# A nanobody on the helical face of YhbY

The surface covered by this nanobody centred on one helix of YhbY, a ribosome assembly RNA-binding protein from Betaproteobacteria. Small alanines lay there beside acidic side chains, offering both shallow nonpolar patches and partners for hydrogen bonds. Every structure and binding effect described here was predicted by computation; none was measured in a laboratory.

Target sequence: MKITLSPIERQALKARAHPLSPLVIIGDNGLSASVIREIDRTLKAHELIKIRANTDDREQRIAWMAELCDALAAAPVQQIGKTLVIWRENPEKVKERAKAARPPQKPRERRLTKHQEEMRATGQMKAKAQTKPRSKAR

Starting nanobody: QVQLVESGGGLVQAGGSLRLSCAASGSTFSDYVMGWYRQAPGKQRDFLAVIYLRGTTLYADSVKGRFTISRDNAKNTAYLQMNSLKVEDTAVYYCAAKSISDPKFDYWGQGTQVTVSS

This is the structural model for those sequences.
């Protein structure tokens, strides 16, 4: 299953990415297993990241973007020069945003209305559908 | 260790189409990045297309729009659909495989001849 961004979503992510500094560099050793693991950890922490692809070979940078996003199920957001911008939601951070977005309610005799919320029982969070083959997003 | 066998080559007229198949055995096919290359006599092996584990594809500019790489993990097979063939597409076509994070393709088939006549 590939990650597909709508044009509106992509533009919003490009705008959010503009002030970011690169958190990971793909250097002389290329897109190794250790670099992929580092990018995976960085995506988990930040969801939207910049990567510096430190090579003068444009075709190599294109290949690194494609391989990286495919391997990590991340969406390509932007590629300009040696800068790669990628996005991947972290389900735990989605849950935290959902809690923060709820309007505050004054205390009442019951909190039954919280049942409608995206308050998911701890340990009950499910991964997305597991097995579908994914296709590349644009 | 994966073993690759190409098929589907042959003689075709310019403007025609062929579909190449690459059957894989000996390892879990779905863990491999699959690619297609070609080599004309006396020339270096040229990259044509690659398909990654989740279906992301890249193509060489010379074949973009005419060739389509695909994979069927249930059949352990990669394909190259070649349309609008030209005489300059005449070559031996190779299927290749690599593990993710490997910098280059380590597994190669023996090749299948494609000849495009005018």
């Amino acid at each position: 299953m590939k990650i597909t961004l709508s044009p509106i979503e992509r533009q919003a992510l490009k705008a959010r990415a503009h002030p970011l500094s690169p958190l990971v560099i793909i250097g002389d050793n290329g897109l190794s297993a250790s670099v992929i693991r580092e990018i995976d950890r960085t995506l988990k922490a930040h969801e939207l990241i910049k990567i510096r692809a430190n090579t003068d070979d444009r075709e190599q940078r294109i290949a690194w973007m494609a391989e990286l996003c495919d391997a990590l199920a991340a969406a390509p957001v932007q590629q300009i020069g040696k800068t790669l911008v990628i996005w991947r939601e972290n389900p735990e951070k989605v849950k935290e945003r959902a809690k923060a977005a709820r309007p505050p309610q004054k205390p009442r005799e019951r909190r039954l209305t919280k049942h409608q919320e995206e308050m998911r029982a701890t340990g009950q969070m499910k991964a997305k559908a597991q097995t579908k083959p994914r296709s590349k997003a644009r | 260790q994966v073993q690759l066998v190409e098929s589907g080559g042959g003689l075709v007229q310019a403007g025609g189409s062929l579909r190449l198949s690459c059957a894989a055995s000996g390892s879990t096919f779905s863990d491999y990045v699959m690619g297609w290359y070609r080599q004309a006599p006396g020339k270096q092996r040229d990259f044509l297309a690659v398909i990654y584990l989740r279906g992301t594809t890249l193509y060489a500019d010379s074949v973009k729009g005419r060739f389509t790489i695909s994979r069927d993990n249930a059949k352990n097979t990669a394909y190259l659909q070649m349309n609008s063939l030209k005489v300059e597409d005449t070559a031996v076509y190779y299927c290749a495989a690599k593990s993710i994070s490997d910098p280059k393709f380590d597994y190669w088939g023996q090749g299948t001849q494609v000849t495009v006549s005018s």

Residues are numbered sequentially along each chain, not by an antibody scheme. At the start, the binder's CDR2 loop ran along the target from Ile62 to Ala73, with Leu53, Arg54, Gly55 and Thr56 hydrogen-bonded to the target's Asp70. In CDR3, Lys98 formed a salt bridge with the target's Glu67.

Each mutant carried one or more swaps in the binder and was compared with the parent, the best design up to that point. Its swaps were carried forward only if it became the new parent.

## The CDR3 loop and its neighbours

Within the binder, glycine in place of Ser101 increased the predicted affinity for the target. The serine had rested against the target's Ser32 and made a backbone hydrogen bond to Glu67. Glycine gave up the packing but kept the bond, which needed no side chain. Its greater backbone freedom may have let the loop settle more comfortably. This mutant became the parent.

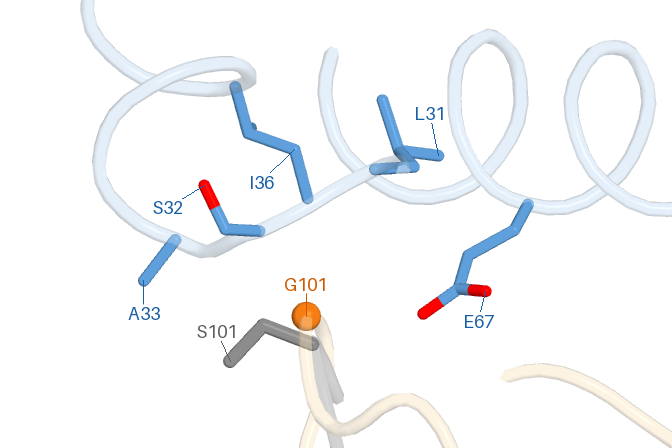
Glycine in place of Ser101 near the target's Ser32, Ile36 and Glu67, with the old side chain gray, the new residue orange and the target blue. Only one of the repeated predictions is pictured each time, with dashes for its possible hydrogen bonds; the description keeps to bonds found in a majority of the models.

The next mutant had isoleucine in place of Leu53, histidine in place of Gly55, threonine in place of Ile100 and lysine in place of Gly101. The expectation was that these swaps greatly weakened binding. No reliable pose emerged. The original residues had bonded to the target's Asp70 and Glu67 and packed on Glu67 and Ala71. Replacing glycines may have strained the loops, but no single swap could be blamed.

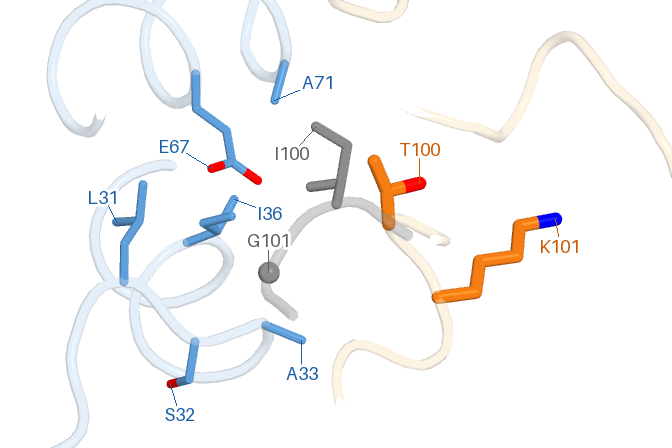
Threonine in place of Ile100 and lysine in place of Gly101, overlaid on the parent's pose near the target's Ile36, Glu67 and Ala71.

## CDR2 along the helix

With aspartate in place of Leu58, predicted affinity fell far below the parent's. The leucine, at the edge of CDR2, had covered the target's Ile62, Ala63 and Ala66, a nonpolar patch with little to offer a carboxylate. Aspartate made no lasting contact, and the binder shifted. Its Ile100 reached the target's Ile36, while its Arg54 left Ala73 and its Thr56 left Ala66. This parent apparently depended on the leucine's packing.

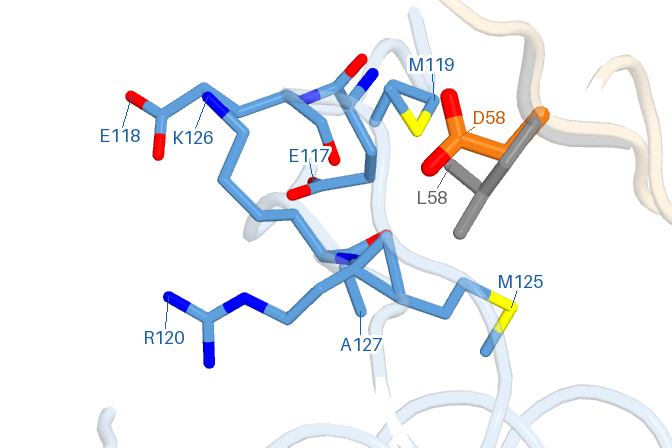
Aspartate in place of Leu58, with the parent overlaid on the mutant's pose and the target's Glu117 to Arg120 and Met125 to Ala127 drawn.

According to the model, serine in place of Thr56 likely diminished binding severely. The threonine had packed on the target's Ala66 and Asp70 and bonded to Asp70 through both backbone and hydroxyl. Serine retained a hydroxyl, yet the mutant could not be placed with confidence. The missing methyl group may have mattered in this parent's arrangement.

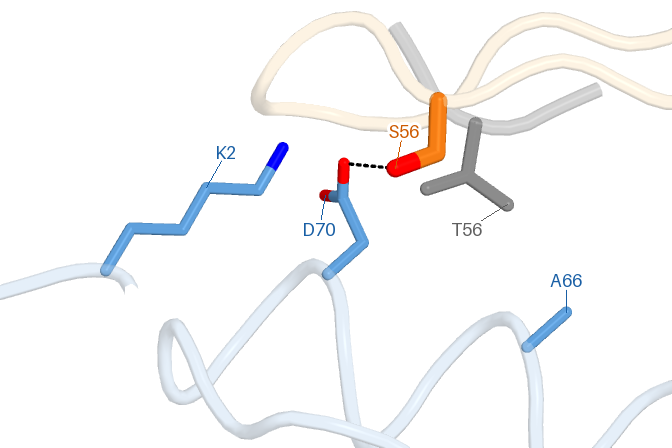
Serine in place of Thr56, near the target's Lys2, Ala66 and Asp70.

Together, valine in place of Tyr52, lysine in place of Gly55, aspartate in place of Leu58 and serine in place of Gly101 sharply decreased the predicted affinity. The binding mode became uncertain. Valine was probably too short to span the target's Ala66, Glu67 and Asp70 as tyrosine had, though the swaps at 58 and 101 were already known to be unfavourable here.

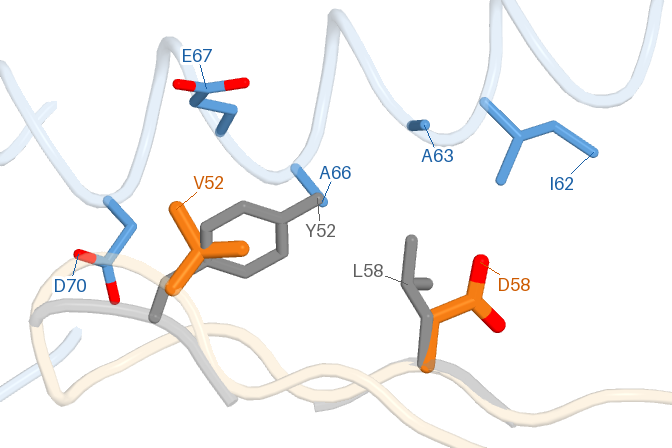
Valine in place of Tyr52 and aspartate in place of Leu58, overlaid on the parent's pose beside the target's Ile62, Ala63, Ala66, Glu67 and Asp70.

Arginine in place of Tyr52, tried alone, was expected to weaken binding greatly. Like the tyrosine, it lay against the target's Ala66, Glu67 and Asp70, and its positive charge looked suited to those acids. However, the binder's Thr56 lost Ala66 and its Leu58 lost Ile62 and Ala63, although Ile100 gained the target's Ile36. The cost seemed to lie in the disturbed packing nearby.

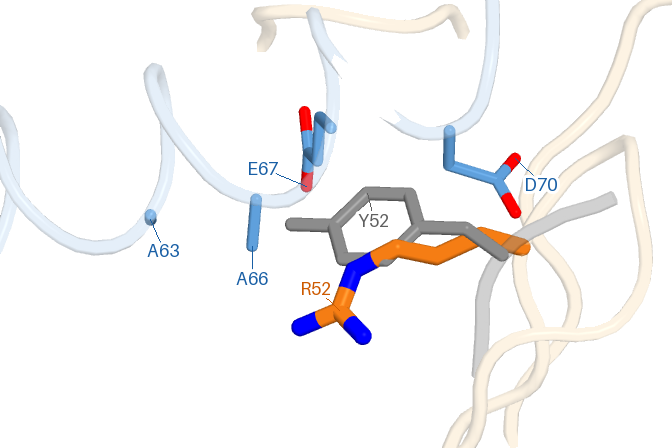
Arginine in place of Tyr52, with the target's Ala63, Ala66, Glu67 and Asp70.

With phenylalanine in place of Tyr52, lysine in place of Arg54, phenylalanine in place of Leu58 and serine in place of Gly101, computed affinity dropped steeply. These conservative-looking swaps left no convincing pose. Arg54 had packed on the target's Asp70 and Ala73 and hydrogen-bonded to Asp70 and Met1. Lysine may have been an inadequate substitute, but its effect was not isolated.

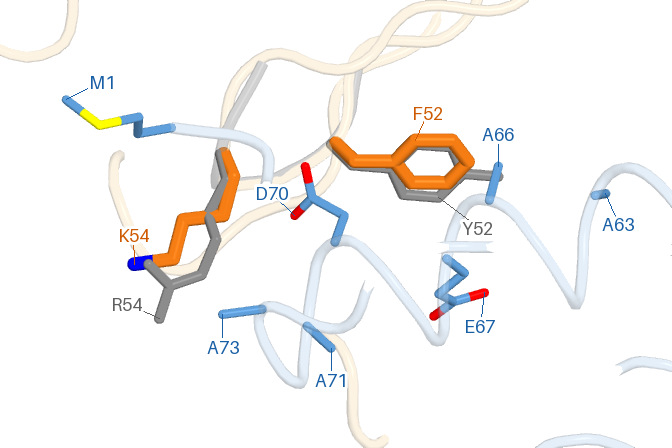
Lysine in place of Arg54 and phenylalanine in place of Tyr52, overlaid on the parent's pose near the target's Met1, Glu67, Asp70 and Ala73.

## CDR1 and CDR2 beside Glu67

By the model's account, isoleucine in place of Val33, arginine in place of Tyr52, serine in place of Thr56 and aspartate in place of Leu58 together likely enhanced binding. In CDR1, the longer Ile33 packed on the target's Glu67, which valine had not steadily reached. Arg52 covered the same target residues as tyrosine. Ser56 kept the bonds to Asp70 without touching Ala66, and Asp58 had no persistent partner.

The binder also shifted. Its Arg54 traded the target's Ala73 for Ala71 and lost its bond to the Asp70 backbone. Its Ile100 moved from the target's Ala71 to Ile36, and its Gly101 added a backbone bond to Trp64.

Each swap except Ile33 had been very unfavourable alone. The new seating may have relied less on the nonpolar patch, but Ile33 was never tested by itself, so the credit belonged to the combination. This mutant became the parent.

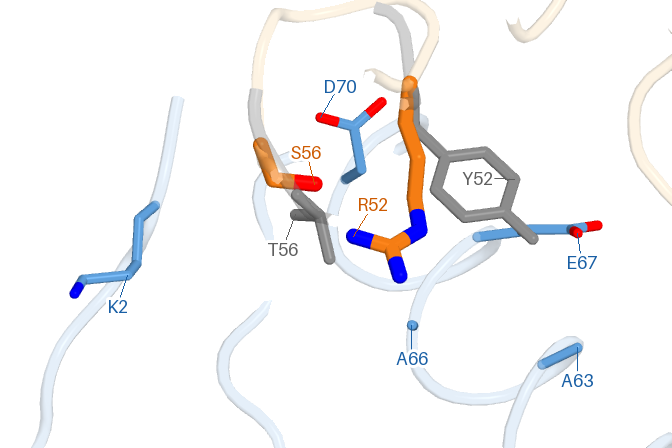
Arginine in place of Tyr52 and serine in place of Thr56, near the target's Ala66, Glu67 and Asp70.

## The loops facing Asp70 and Glu67

Isoleucine in place of Leu53, tyrosine in place of Arg54, proline in place of Ser56 and proline in place of Ile100 greatly decreased the predicted affinity. No dependable complex was found. Proline has neither a backbone NH nor a hydroxyl, so it could not have reproduced serine's bonding to the target's Asp70, although the other swaps may also have contributed.

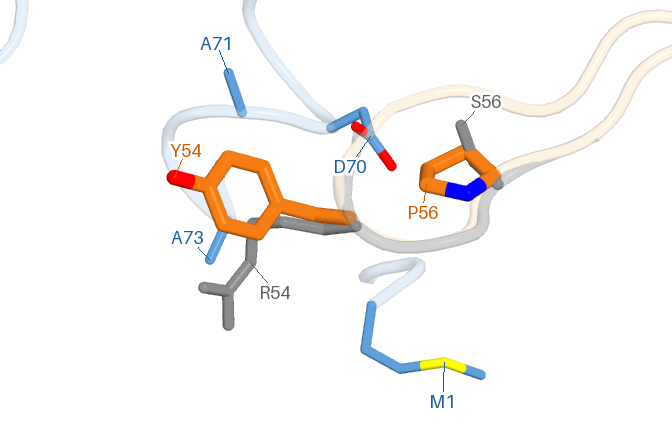
Tyrosine in place of Arg54 and proline in place of Ser56, overlaid on the parent's pose near the target's Asp70, Ala71 and Ala73.

Leucine in place of Arg52, methionine in place of Ile100, phenylalanine in place of Asp102 and threonine in place of Pro103 were expected to weaken binding drastically. The binder left the helix site, where Asp102 and Pro103 had only grazed the target's Gln60. Leu52 now met the target's Pro91, Val94 and Lys95, and Met100 met Ile3, Leu5, Glu9 and Trp87. Phe102 lay on the target's Glu9 and Ala12, and Thr103 on Arg97. These new contacts evidently did not make up for the old ones.

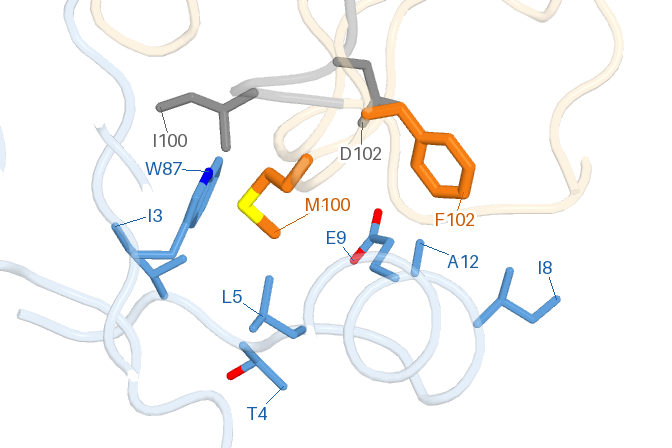
Methionine in place of Ile100 and phenylalanine in place of Asp102, with the parent overlaid on the mutant's pose near the target's Ile3, Leu5, Glu9 and Trp87.

With glutamate in place of Arg52, histidine in place of Leu53, methionine in place of Arg54 and glutamine in place of Gly101, predicted affinity was much diminished. The mutant had no well-defined pose. Removing the arginines and adding an acid plausibly created repulsion from the target's Glu67 and Asp70, and glutamine may have disturbed the backbone bonds to Trp64 and Glu67.

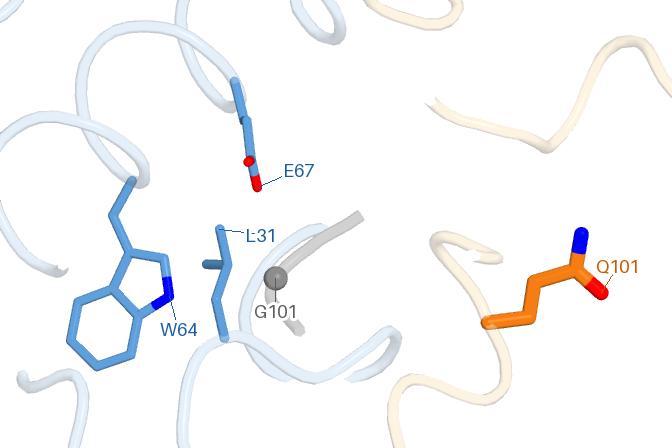
Glutamine in place of Gly101, overlaid on the parent's pose near the target's Leu31, Trp64 and Glu67.

The model indicated that lysine in place of Arg52 likely reduced binding severely. The charge was preserved, but no trustworthy placement was obtained. Arginine's flat guanidinium group, like the earlier tyrosine ring, may have supplied a broad face against the target's Ala66, Glu67 and Asp70 that lysine lacked.

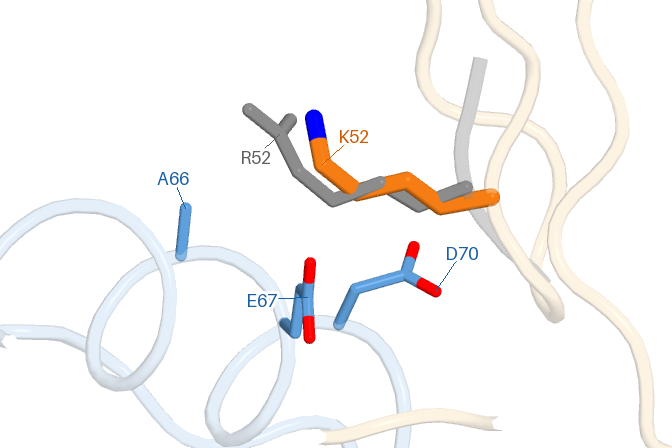
Lysine in place of Arg52, with the target's Ala66, Glu67 and Asp70.

## The CDR2 turn around Asp70

Glutamine in place of Leu53 left the predicted affinity about the same. Both residues bonded to the target's Asp70 through the backbone, which probably explained the tolerance. The binder's Arg54 regained hydrogen bonds to the backbones of the target's Met1 and Asp70, without evident benefit. The parent was retained.

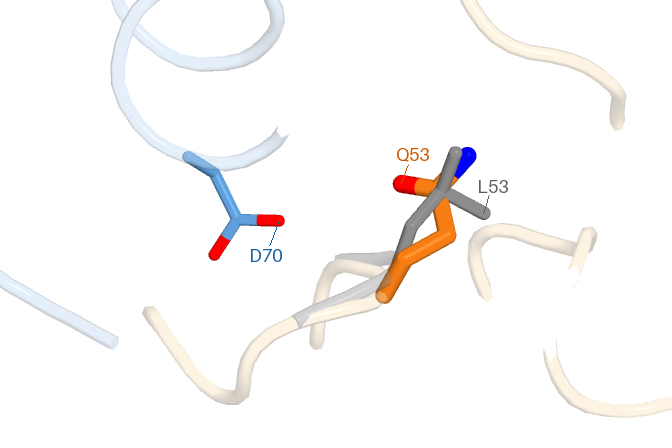
Glutamine in place of Leu53, beside the target's Asp70.

Valine in place of Ile33, isoleucine in place of Leu53, alanine in place of Ser56 and arginine in place of Gly101 were expected to weaken binding substantially. The pose was unresolved. Valine shortened the side chain that had reached the target's Glu67, and alanine removed a hydroxyl bonded to Asp70. Either could have mattered, as could the bulk added at 101.

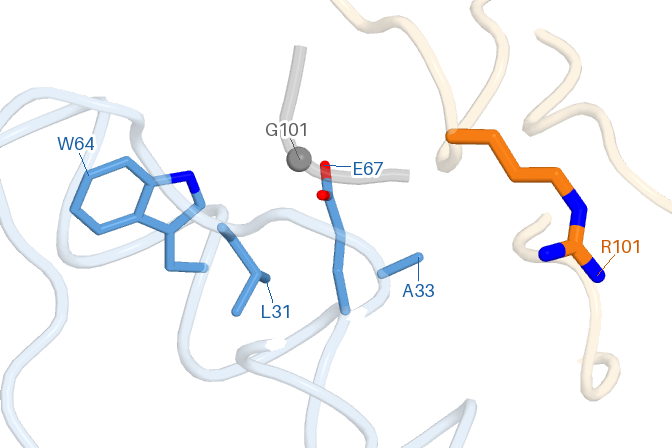
Arginine in place of Gly101, overlaid on the parent's pose near the target's Leu31, Ala33, Trp64 and Glu67.

With tyrosine in place of Ser56, computed affinity was far lower than the parent's. No credible pose remained. Serine had held its hydroxyl close to the backbone, where both could engage the target's Asp70. Tyrosine's hydroxyl, at the far end of a ring, was probably out of position.

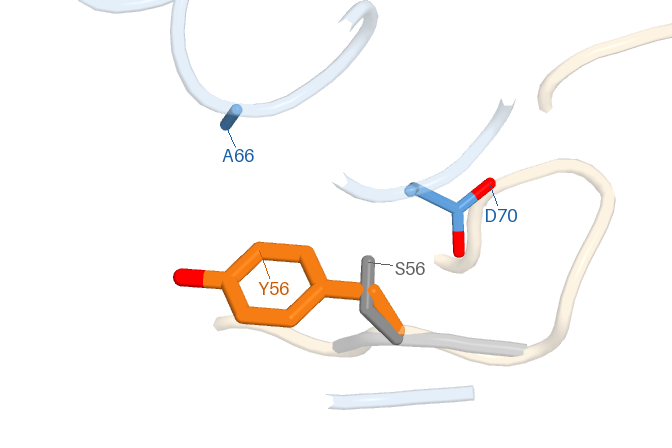
Tyrosine in place of Ser56, overlaid on the parent's pose beside the target's Ala66 and Asp70.

In the model, asparagine in place of Arg54 likely impaired binding greatly. The arginine had bonded to the target's Asp70 through its backbone and packed on Asp70 and Ala71. The mutant's placement was doubtful, suggesting that a short, neutral side chain lacked the reach or charge needed here.

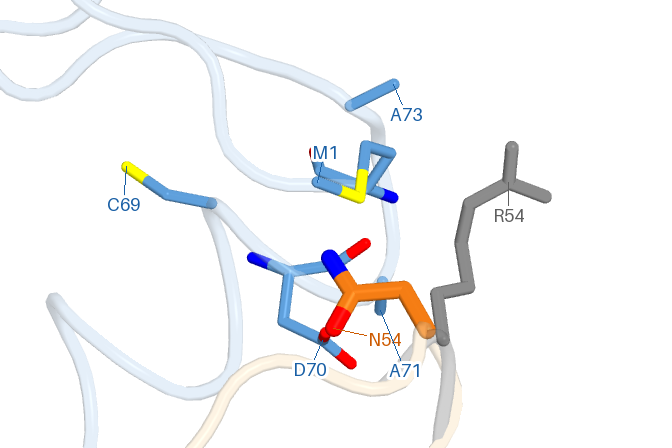
Asparagine in place of Arg54, overlaid on the parent's pose near the target's Met1, Asp70, Ala71 and Ala73.

Isoleucine in place of Leu53, tyrosine in place of Arg54, phenylalanine in place of Ser56 and arginine in place of Ile100 sharply decreased the predicted affinity. The binder could not be positioned reliably. Aromatic rings may have crowded the turn around the target's Asp70, and arginine may have suited its Ile36 poorly, but the effects could not be separated.

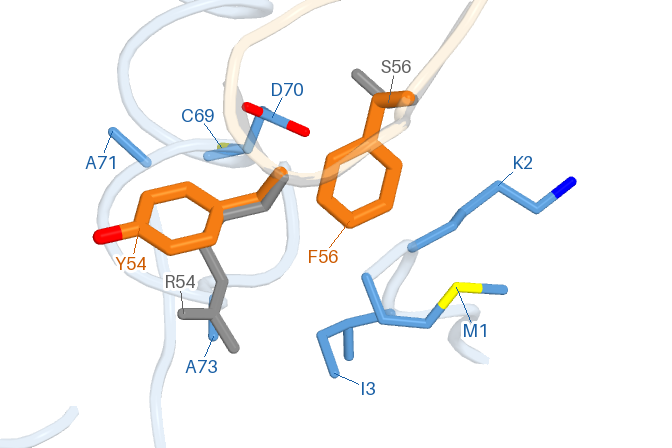
Tyrosine in place of Arg54 and phenylalanine in place of Ser56, overlaid on the parent's pose near the target's Met1, Asp70, Ala71 and Ala73.

## The interface as a whole

The best design differed from the start by Ile33, Arg52, Ser56, Asp58 and Gly101. It was predicted to bind far better, with a confidently modelled interface.

Its sequence: QVQLVESGGGLVQAGGSLRLSCAASGSTFSDYIMGWYRQAPGKQRDFLAVIRLRGSTDYADSVKGRFTISRDNAKNTAYLQMNSLKVEDTAVYYCAAKSIGDPKFDYWGQGTQVTVSS

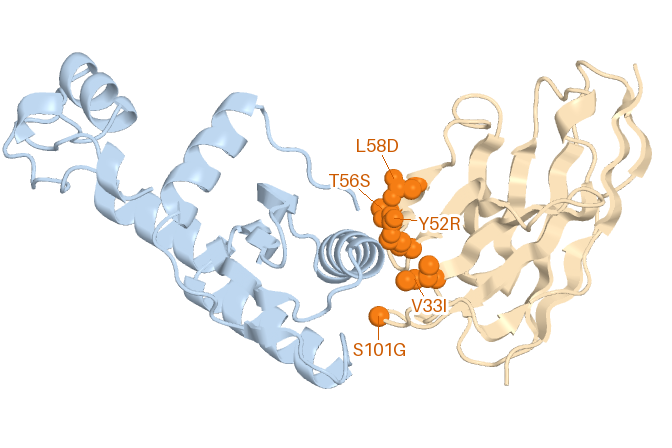
The whole final complex, with the target pale blue, the binder pale orange and the side chains that differ from the start as orange spheres.

The predictions favoured a binder organised around the target's two acids. Asp70 was held by the backbone of binder residues 53 to 56 and by a small hydroxyl side chain at 56. Arginine was preferred at 54, and Gly55 was never varied alone. Position 53 accepted either leucine or glutamine.

The target's Glu67 was surrounded by the binder's Ile33, Arg52, Ile100 and Gly101, with Lys98 providing a salt bridge. The models favoured a broad side chain at 52, a hydrophobic one at 100 that reached the target's Ile36, and glycine at 101 for backbone bonds to Trp64 and Glu67.

The predictions argued against lysine at 52, asparagine at 54 and a bulky ring at 56. They also argued against taking Arg52, Ser56 or Asp58 singly into the earlier background, where tyrosine, threonine and leucine were preferred. Those swaps were favoured only as a group, together with Ile33.